Mutating a nanobody against a DUF971 family protein

An isoleucine on one strand of the target, flanked by a lysine and a glutamate, marks the site this nanobody covers. The target is a DUF971 family protein from Candidatus Kryptonia, possibly just one domain of it. All structures and binding outcomes here are computational predictions, and none comes from an experiment.

Target: MLCPTKIERVNDKLKFTWNDGYESVLSLKFLRDNCPCAVCSAERDESSLIKLPVSGQYEIKEINLVGNYGIQITWGDGHNTGIYDFEYLRNLKEE

Starting nanobody: EVQLVESGGGLVEAGGSLRLSCVASGLISLILTMAWFRQVPGQEREFVSHISWIDDTTYYADSVKGRFTISRDNAKNAMYLQMNELKPDDTAVYYCAASRSLSSTLTSPEQYNFWGQGTQVTVSS

Numbering runs sequentially along each chain, with no antibody scheme. CDR1 and CDR2 lie along target Thr5 to Arg9, and CDR3 along target Glu62 to Leu65. Mutations are always in the binder, and each mutant is built on and compared with the best design so far.

Mutant 1 combines Ile28 to Leu, Ile54 to Val, Leu102 to Phe and Ser103 to Arg. On the target, Ile28 grazes Thr5, Ile54 lies against Ile7, Glu8 and Arg9, Leu102 meets Ile63, and Ser103 meets Glu62. The result is predicted to bind more tightly, and all four mutations carry forward. Phe102 spreads over target Ile60, Glu62 and Ile63, Arg103 forms a salt bridge with Glu62, and Leu28 rests on Thr5 and Asn19. Val54 keeps only a backbone hydrogen bond to target Arg9. The broad ring and the charge pair may outweigh that lost packing.

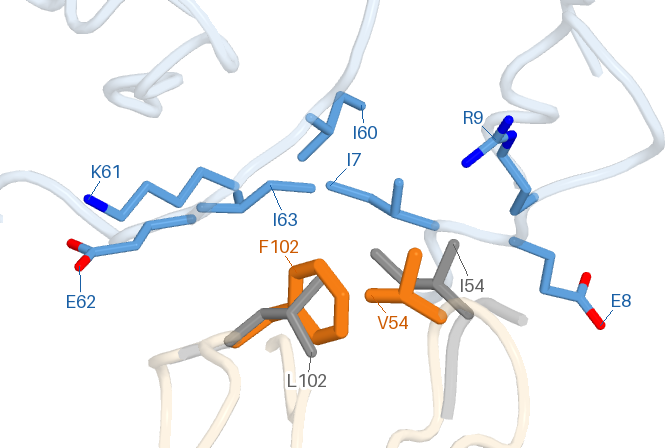
Ile54 to Val and Leu102 to Phe near target Arg9 and Ile63, with old side chains gray, new ones orange and target residues blue. In every panel, a dashed line is a polar contact in that particular model; only those that persist from model to model count as bonds in the text.

Mutant 2 has Leu30 to Ile, Trp53 to Leu and Phe102 to Gln. Leu30 covers target Thr5, Lys6 and Ile7, Trp53 brushes Ile7 and Glu8, and Phe102 spans Ile60, Glu62 and Ile63. The set is predicted to reduce affinity and is dropped. Ile30 actually reaches more of the target, but Gln102 keeps only the backbone bond to target Ile63. A polar amide likely covers those isoleucines poorly.

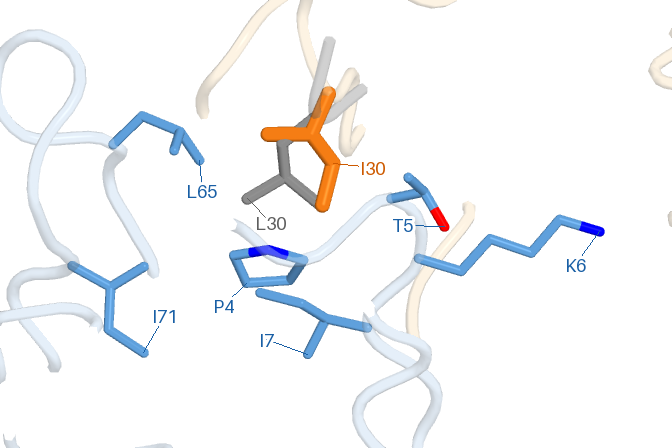
Leu30 to Ile beside target Thr5, Lys6 and Ile7.

Mutant 3 has Leu28 to Ile, Arg100 to Pro and Phe102 to Trp. Leu28 touches target Thr5 and Asn19, Arg100 holds Leu65 and hydrogen-bonds to Asn68, and Phe102 sits by Ile63. All told, it is expected to bind much more weakly. Trp102 keeps the old contacts and Pro100 stays on target Leu65, but binder Ile28 and Leu30 both let go of the target. A displaced CDR1 may be the cost.

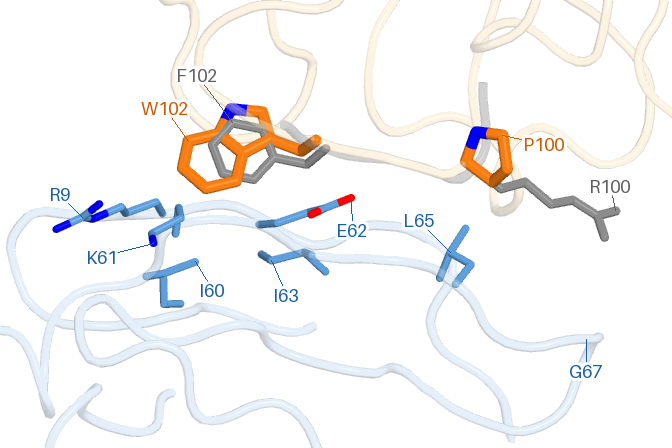
Phe102 to Trp and Arg100 to Pro near target Ile60, Ile63 and Leu65.

Mutant 4 has Leu28 to Phe, Arg100 to Lys and Ser104 to Ala, at positions facing target Thr5, Leu65 and, loosely, Lys61. With these in place, predicted binding is about the same, and they are not kept. Lys100 retains target Leu65 without the Asn68 bond, suggesting that bond is dispensable.

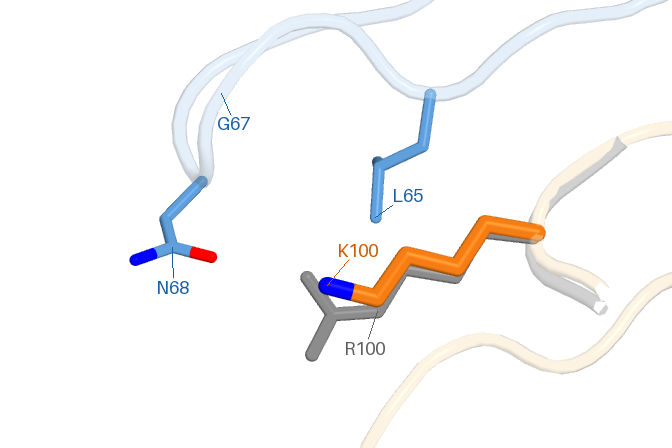
Arg100 to Lys near target Leu65 and Asn68.

Mutant 5 has Leu30 to Val, Leu32 to Phe and Phe102 to Leu. Leu30 covers target Thr5 to Ile7, Leu32 bridges Ile7 and Ile63, and Phe102 spans Ile60, Glu62 and Ile63. Modelled binding is greatly weakened. Phe32 adds target Leu65 and Ile71, while Leu102 gives up Ile60 and Glu62. Crowding between the strands or the missing ring could be responsible.

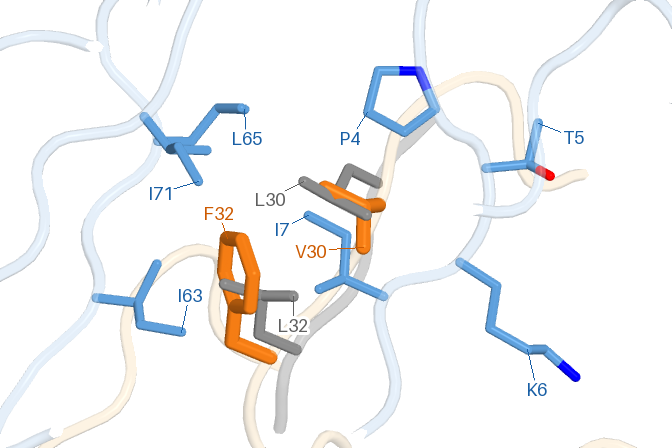
Leu30 to Val and Leu32 to Phe near target Ile7, Ile63 and Leu65.

Mutant 6 has Val54 to Ile, Thr57 to Arg, Phe102 to Trp and Arg103 to Ser. Val54 bonds to the backbone of target Arg9, Thr57 is free, Phe102 meets Ile63, and Arg103 pairs with Glu62. This is expected to loosen binding. The salt bridge goes, Arg57 brings positive charge near target Arg9, and binder Leu30 again loses its hold. Any of these might hurt.

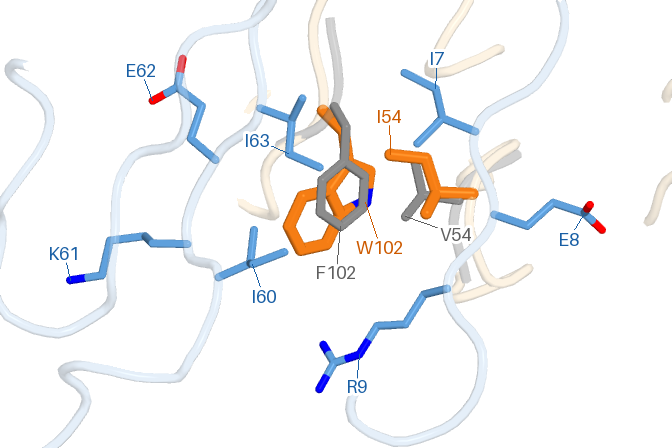
Phe102 to Trp and Val54 to Ile near target Ile60, Glu62 and Arg9.

Mutant 7 has Leu28 to Phe, Leu30 to Phe and Arg103 to Leu, replacing residues on target Thr5 and Asn19, Thr5 to Ile7, and Glu62. The prediction is a large drop in affinity. Phe30 moves from target Thr5 and Lys6 toward Leu65 and Ile71, and Leu103 cannot pair with Glu62. Mutant 4 tolerates Phe28, so those two look likelier causes.

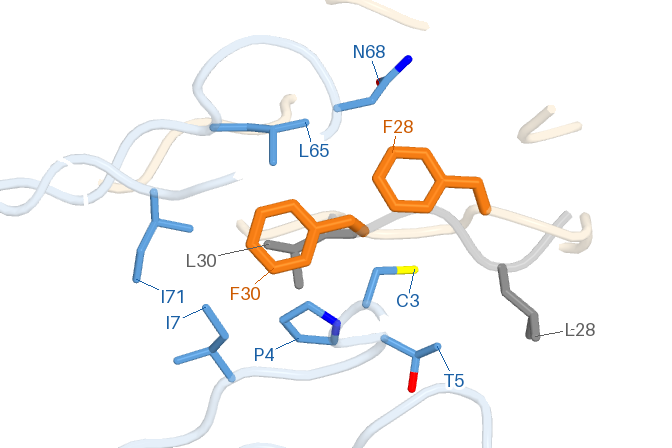
Leu30 to Phe and Leu28 to Phe near target Cys3, Thr5 and Leu65.

Mutant 8 has Asp55 to Ala, Arg100 to Tyr and Ser101 to Lys. Asp55 leans on target Arg9, Arg100 holds Leu65 and Asn68, and Ser101 hydrogen-bonds to Asn64. Overall, computed binding is far weaker. The new residues only skim the target, and binder Leu32 loses target Ile7. The backbone bond to target Arg9 also moves from binder Val54 to Trp53, hinting that the loop has slipped.

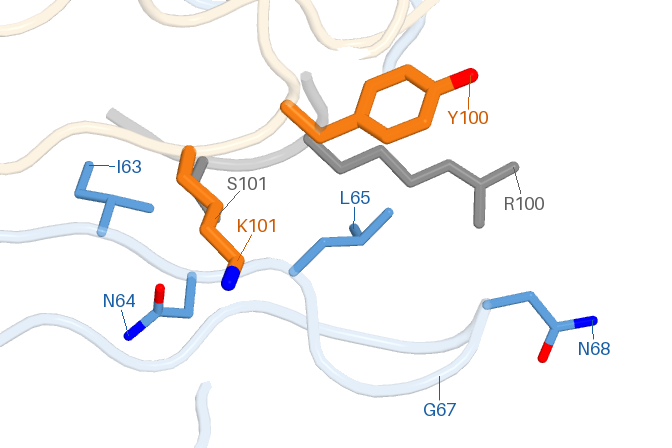
Arg100 to Tyr and Ser101 to Lys near target Asn64 and Leu65.

Mutant 9 has Leu30 to Arg, Trp53 to Leu, Arg100 to Pro and Phe102 to Trp. The old residues respectively cover target Thr5 to Ile7, brush Ile7 and Glu8, hold Leu65, and meet Ile63. With these in place, it is predicted to bind worse. The nanobody shifts, Arg30 leaves its patch, and framework Asn74 loses its hydrogen bonds to target Lys6 and Glu8. A charged side chain seems ill suited to the greasy spot by Ile7.

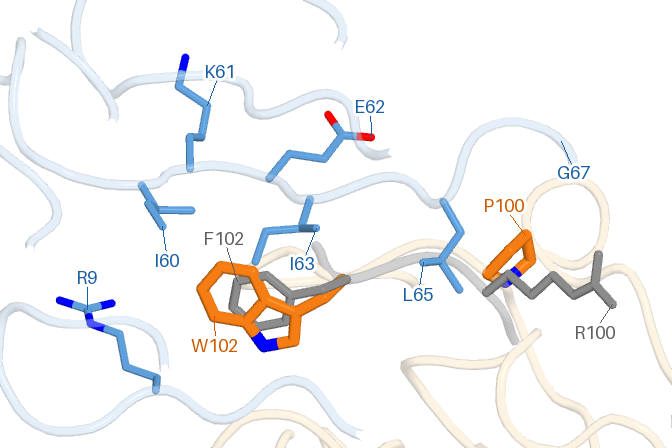
Phe102 to Trp and Arg100 to Pro near target Ile63 and Leu65.

Mutant 10 has Leu28 to Ile, Arg103 to Leu and Ser104 to Leu, where the old residues touch target Thr5 and Asn19, pair with Glu62, and graze Lys61. Predicted binding is sharply weakened. Ile28 makes little contact and the salt bridge disappears. Leucines are presumably a poor match for these charged target residues.

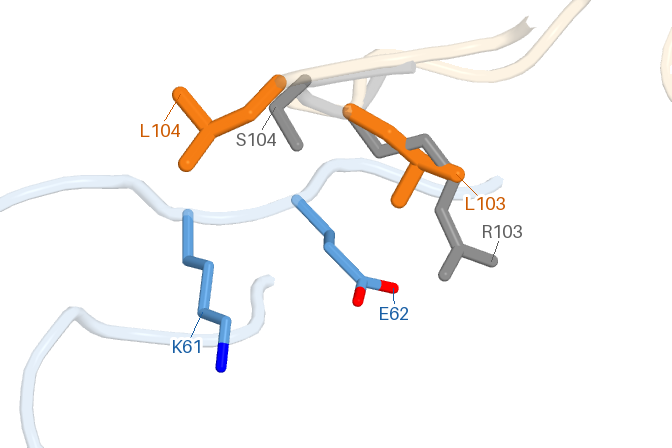
Arg103 to Leu and Ser104 to Leu beside target Lys61 and Glu62.

Mutant 11 has Leu28 to Thr, Val54 to Ile and Thr105 to Arg. Leu28 rests on target Thr5 and Asn19, Val54 bonds to Arg9, and Thr105 has no lasting contact. It is expected to bind about as tightly and is not kept. Thr28 lets go while Ile54 gains packing on target Glu8, Arg9 and Ile63, so the effects may cancel.

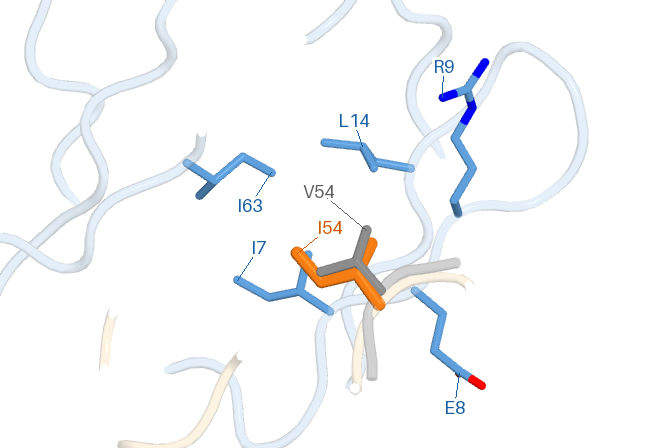
Val54 to Ile near target Glu8, Arg9 and Ile63.

Mutant 12 has Leu28 to Val, Thr57 to Arg, Arg103 to Ser and Thr105 to Glu. Only Leu28, on target Thr5 and Asn19, and Arg103, on Glu62, start in steady contact. The combination is predicted to lower affinity. Only Ser103 among the new residues stays on the target, without a salt bridge, and binder Leu30 and Asn74 lose target Lys6. Both losses may contribute.

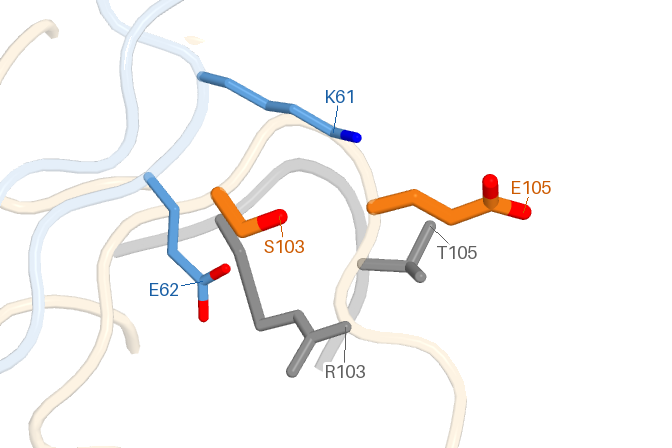
Arg103 to Ser and Thr105 to Glu near target Lys61 and Glu62.

Mutant 13 has Leu28 to Arg, Leu32 to Val and Arg103 to Tyr, replacing residues on target Thr5 and Asn19, Ile7 and Ile63, and Glu62. Taken together, it is expected to bind far more weakly. The model finds no reliable way to place the nanobody, so contacts cannot explain the loss.

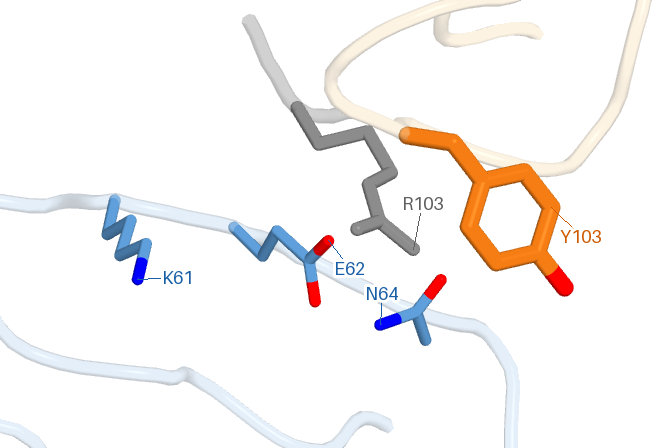
Arg103 to Tyr near target Lys61, Glu62 and Asn64.

Mutant 14 has Leu28 to Thr, Val54 to Ile and Arg100 to Pro. Leu28 touches target Thr5 and Asn19, Val54 bonds to Arg9, and Arg100 holds Leu65 and Asn68. With these in place it is predicted to bind better, and it becomes the best design so far. Ile54 lies against target Arg9, Pro100 against Leu65, and binder Ile31 gains a backbone hydrogen bond to target Thr5. Comparison with mutant 11 points to the proline, which may stiffen CDR3. However, position 105 also differs, and Pro100 does not rescue mutants 3 or 9.

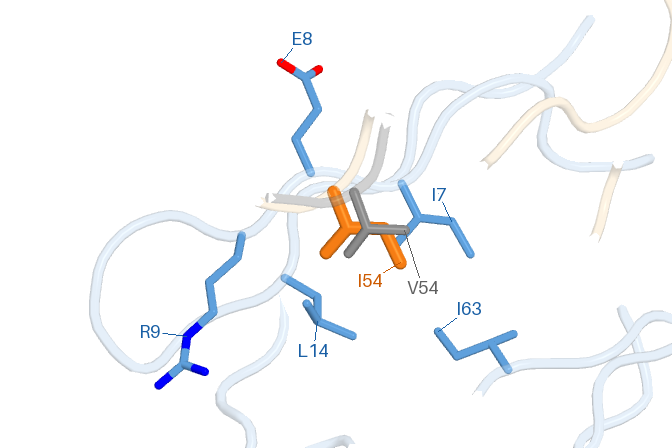
Val54 to Ile beside target Ile7, Glu8 and Arg9.

Mutant 15 has Leu27 to Tyr, Phe102 to Tyr and Arg103 to Glu. Leu27 grazes target Thr5 and Lys6, Phe102 now covers Ile60 to Ile63, and Arg103 pairs with Glu62. Modelled binding weakens. Tyr27 settles on target Thr5 and Tyr102 keeps the ring's contacts, so repulsion between binder Glu103 and target Glu62 is the likeliest cause.

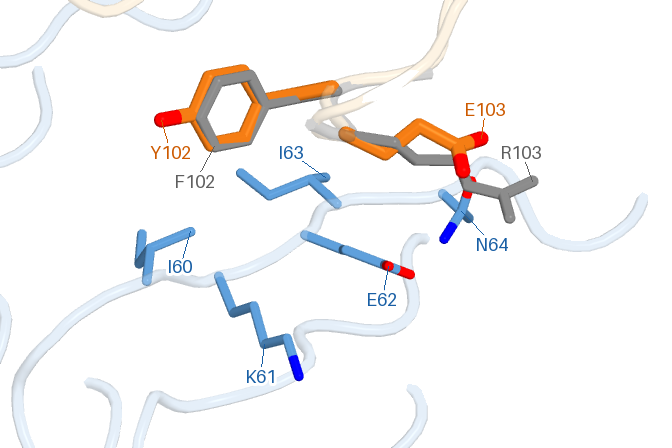
Phe102 to Tyr and Arg103 to Glu near target Glu62 and Ile63.

Mutant 16 has Leu27 to Trp, Ser101 to Val and Arg103 to Lys. Leu27 grazes target Thr5 and Lys6, Ser101 bonds to Asn64, and Arg103 pairs with Glu62. This is predicted to tighten binding, and all three carry forward. Trp27 lies across target Thr5 and Lys6 and hydrogen-bonds to the Thr5 backbone, as an indole can and leucine's side chain cannot. That may offset the lost Asn64 bond and salt bridge. Lys103 still rests on target Glu62 and keeps the positive charge.

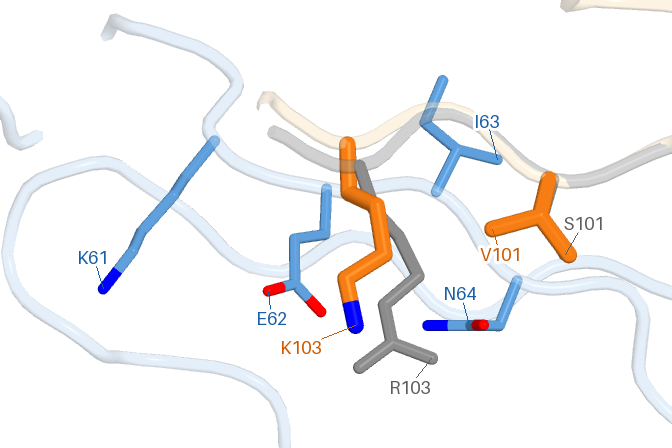
Arg103 to Lys and Ser101 to Val near target Glu62 and Asn64.

Mutant 17 has Asp55 to Glu, Val101 to Tyr and Lys103 to Trp. Asp55 now only brushes target Arg9, Val101 skims Ile63 and Asn64, and Lys103 meets Glu62. Predicted affinity falls. Yet Glu55 gains a salt bridge to target Arg9, and Tyr101 lies on Asn64 and Leu65. The contacts explain little, though losing the positive charge at 103 may matter.

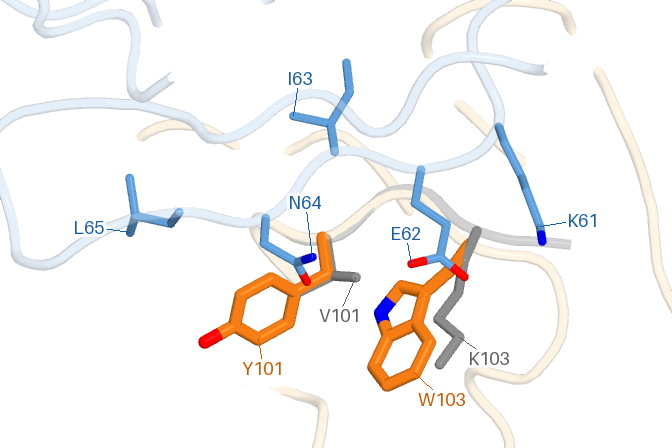
Lys103 to Trp and Val101 to Tyr near target Glu62, Asn64 and Leu65.

Mutant 18 has Thr28 to Pro, Ser29 to Val and Leu30 to His. The first two lightly touch the area around target Thr5, while Leu30 covers Pro4, Thr5 and Ile7. Altogether, computed binding is much weaker. His30 turns to target Leu65, and binder Trp27 and Ile31 lose their hydrogen bonds to target Thr5. The proline or the polar histidine may have unseated CDR1.

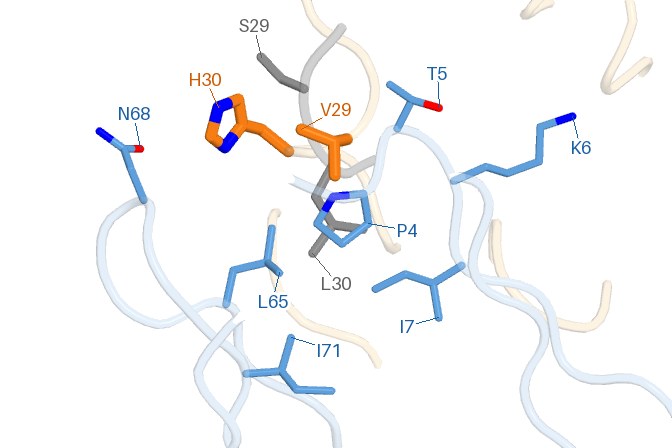
Leu30 to His and Ser29 to Val near target Pro4, Thr5 and Leu65.

Mutant 19 has Ser29 to Phe, Trp53 to Leu and Phe102 to Trp. Ser29 grazes target Pro4 and Thr5, Trp53 now rests on Lys6, and Phe102 covers Ile60 to Ile63. It is expected to bind worse. Leu53 loses target Lys6, a possible cause, while the larger Phe29 and Trp102 reach nothing new.

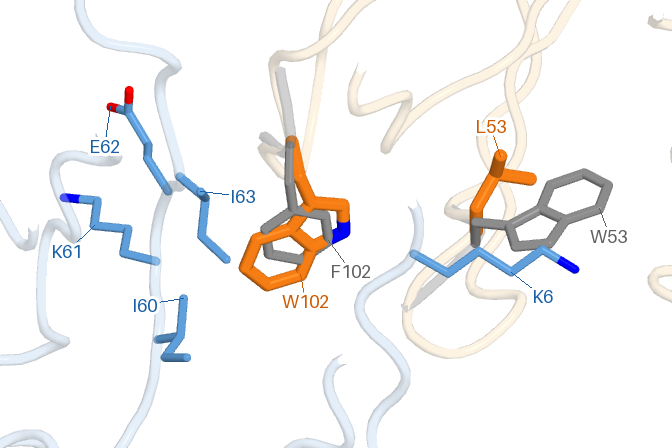
Phe102 to Trp and Trp53 to Leu near target Ile63 and Lys6.

The best design overall is mutant 16, predicted to bind far better than the start, with a confidently modelled interface. It carries Leu27 to Trp, Ile28 to Thr, Arg100 to Pro, Ser101 to Val, Leu102 to Phe and Ser103 to Lys.

Final nanobody: EVQLVESGGGLVEAGGSLRLSCVASGWTSLILTMAWFRQVPGQEREFVSHISWIDDTTYYADSVKGRFTISRDNAKNAMYLQMNELKPDDTAVYYCAASPVFKSTLTSPEQYNFWGQGTQVTVSS

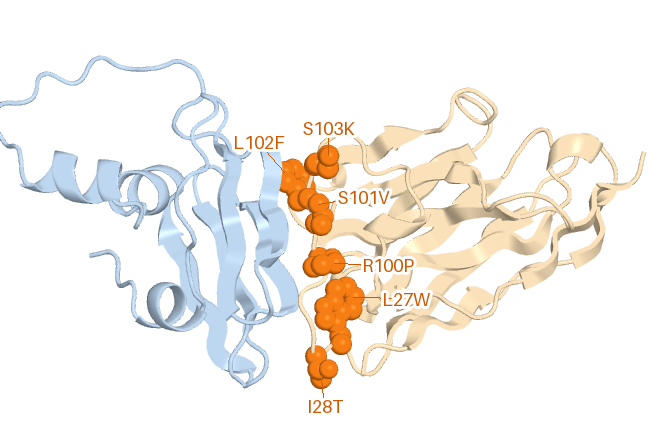
The final complex, with the target pale blue, the binder pale orange and side chains that differ from the start as orange spheres.

So what does this target want? The predictions favor backbone hydrogen bonds from binder Ile31, Ile54 and Phe102 to target Thr5, Arg9 and Ile63, backed by hydrophobic packing. That means leucines at 30 and 32 around target Ile7, phenylalanine at 102 over Ile60 to Ile63, and proline at 100 on Leu65. They also favor tryptophans at 27 and 53 against target Lys6, framework Asn74 and Asn77 hydrogen-bonding to that lysine, and Lys or Arg at 103 beside target Glu62.

They disfavor replacing binder Leu30, Leu32, Trp53 or Phe102, making 103 neutral or acidic, and anything that lifts CDR1 off target Thr5. Since the mutations always come in groups, these preferences are inferences, best supported at 30, 102 and 103, where the pattern recurs most often.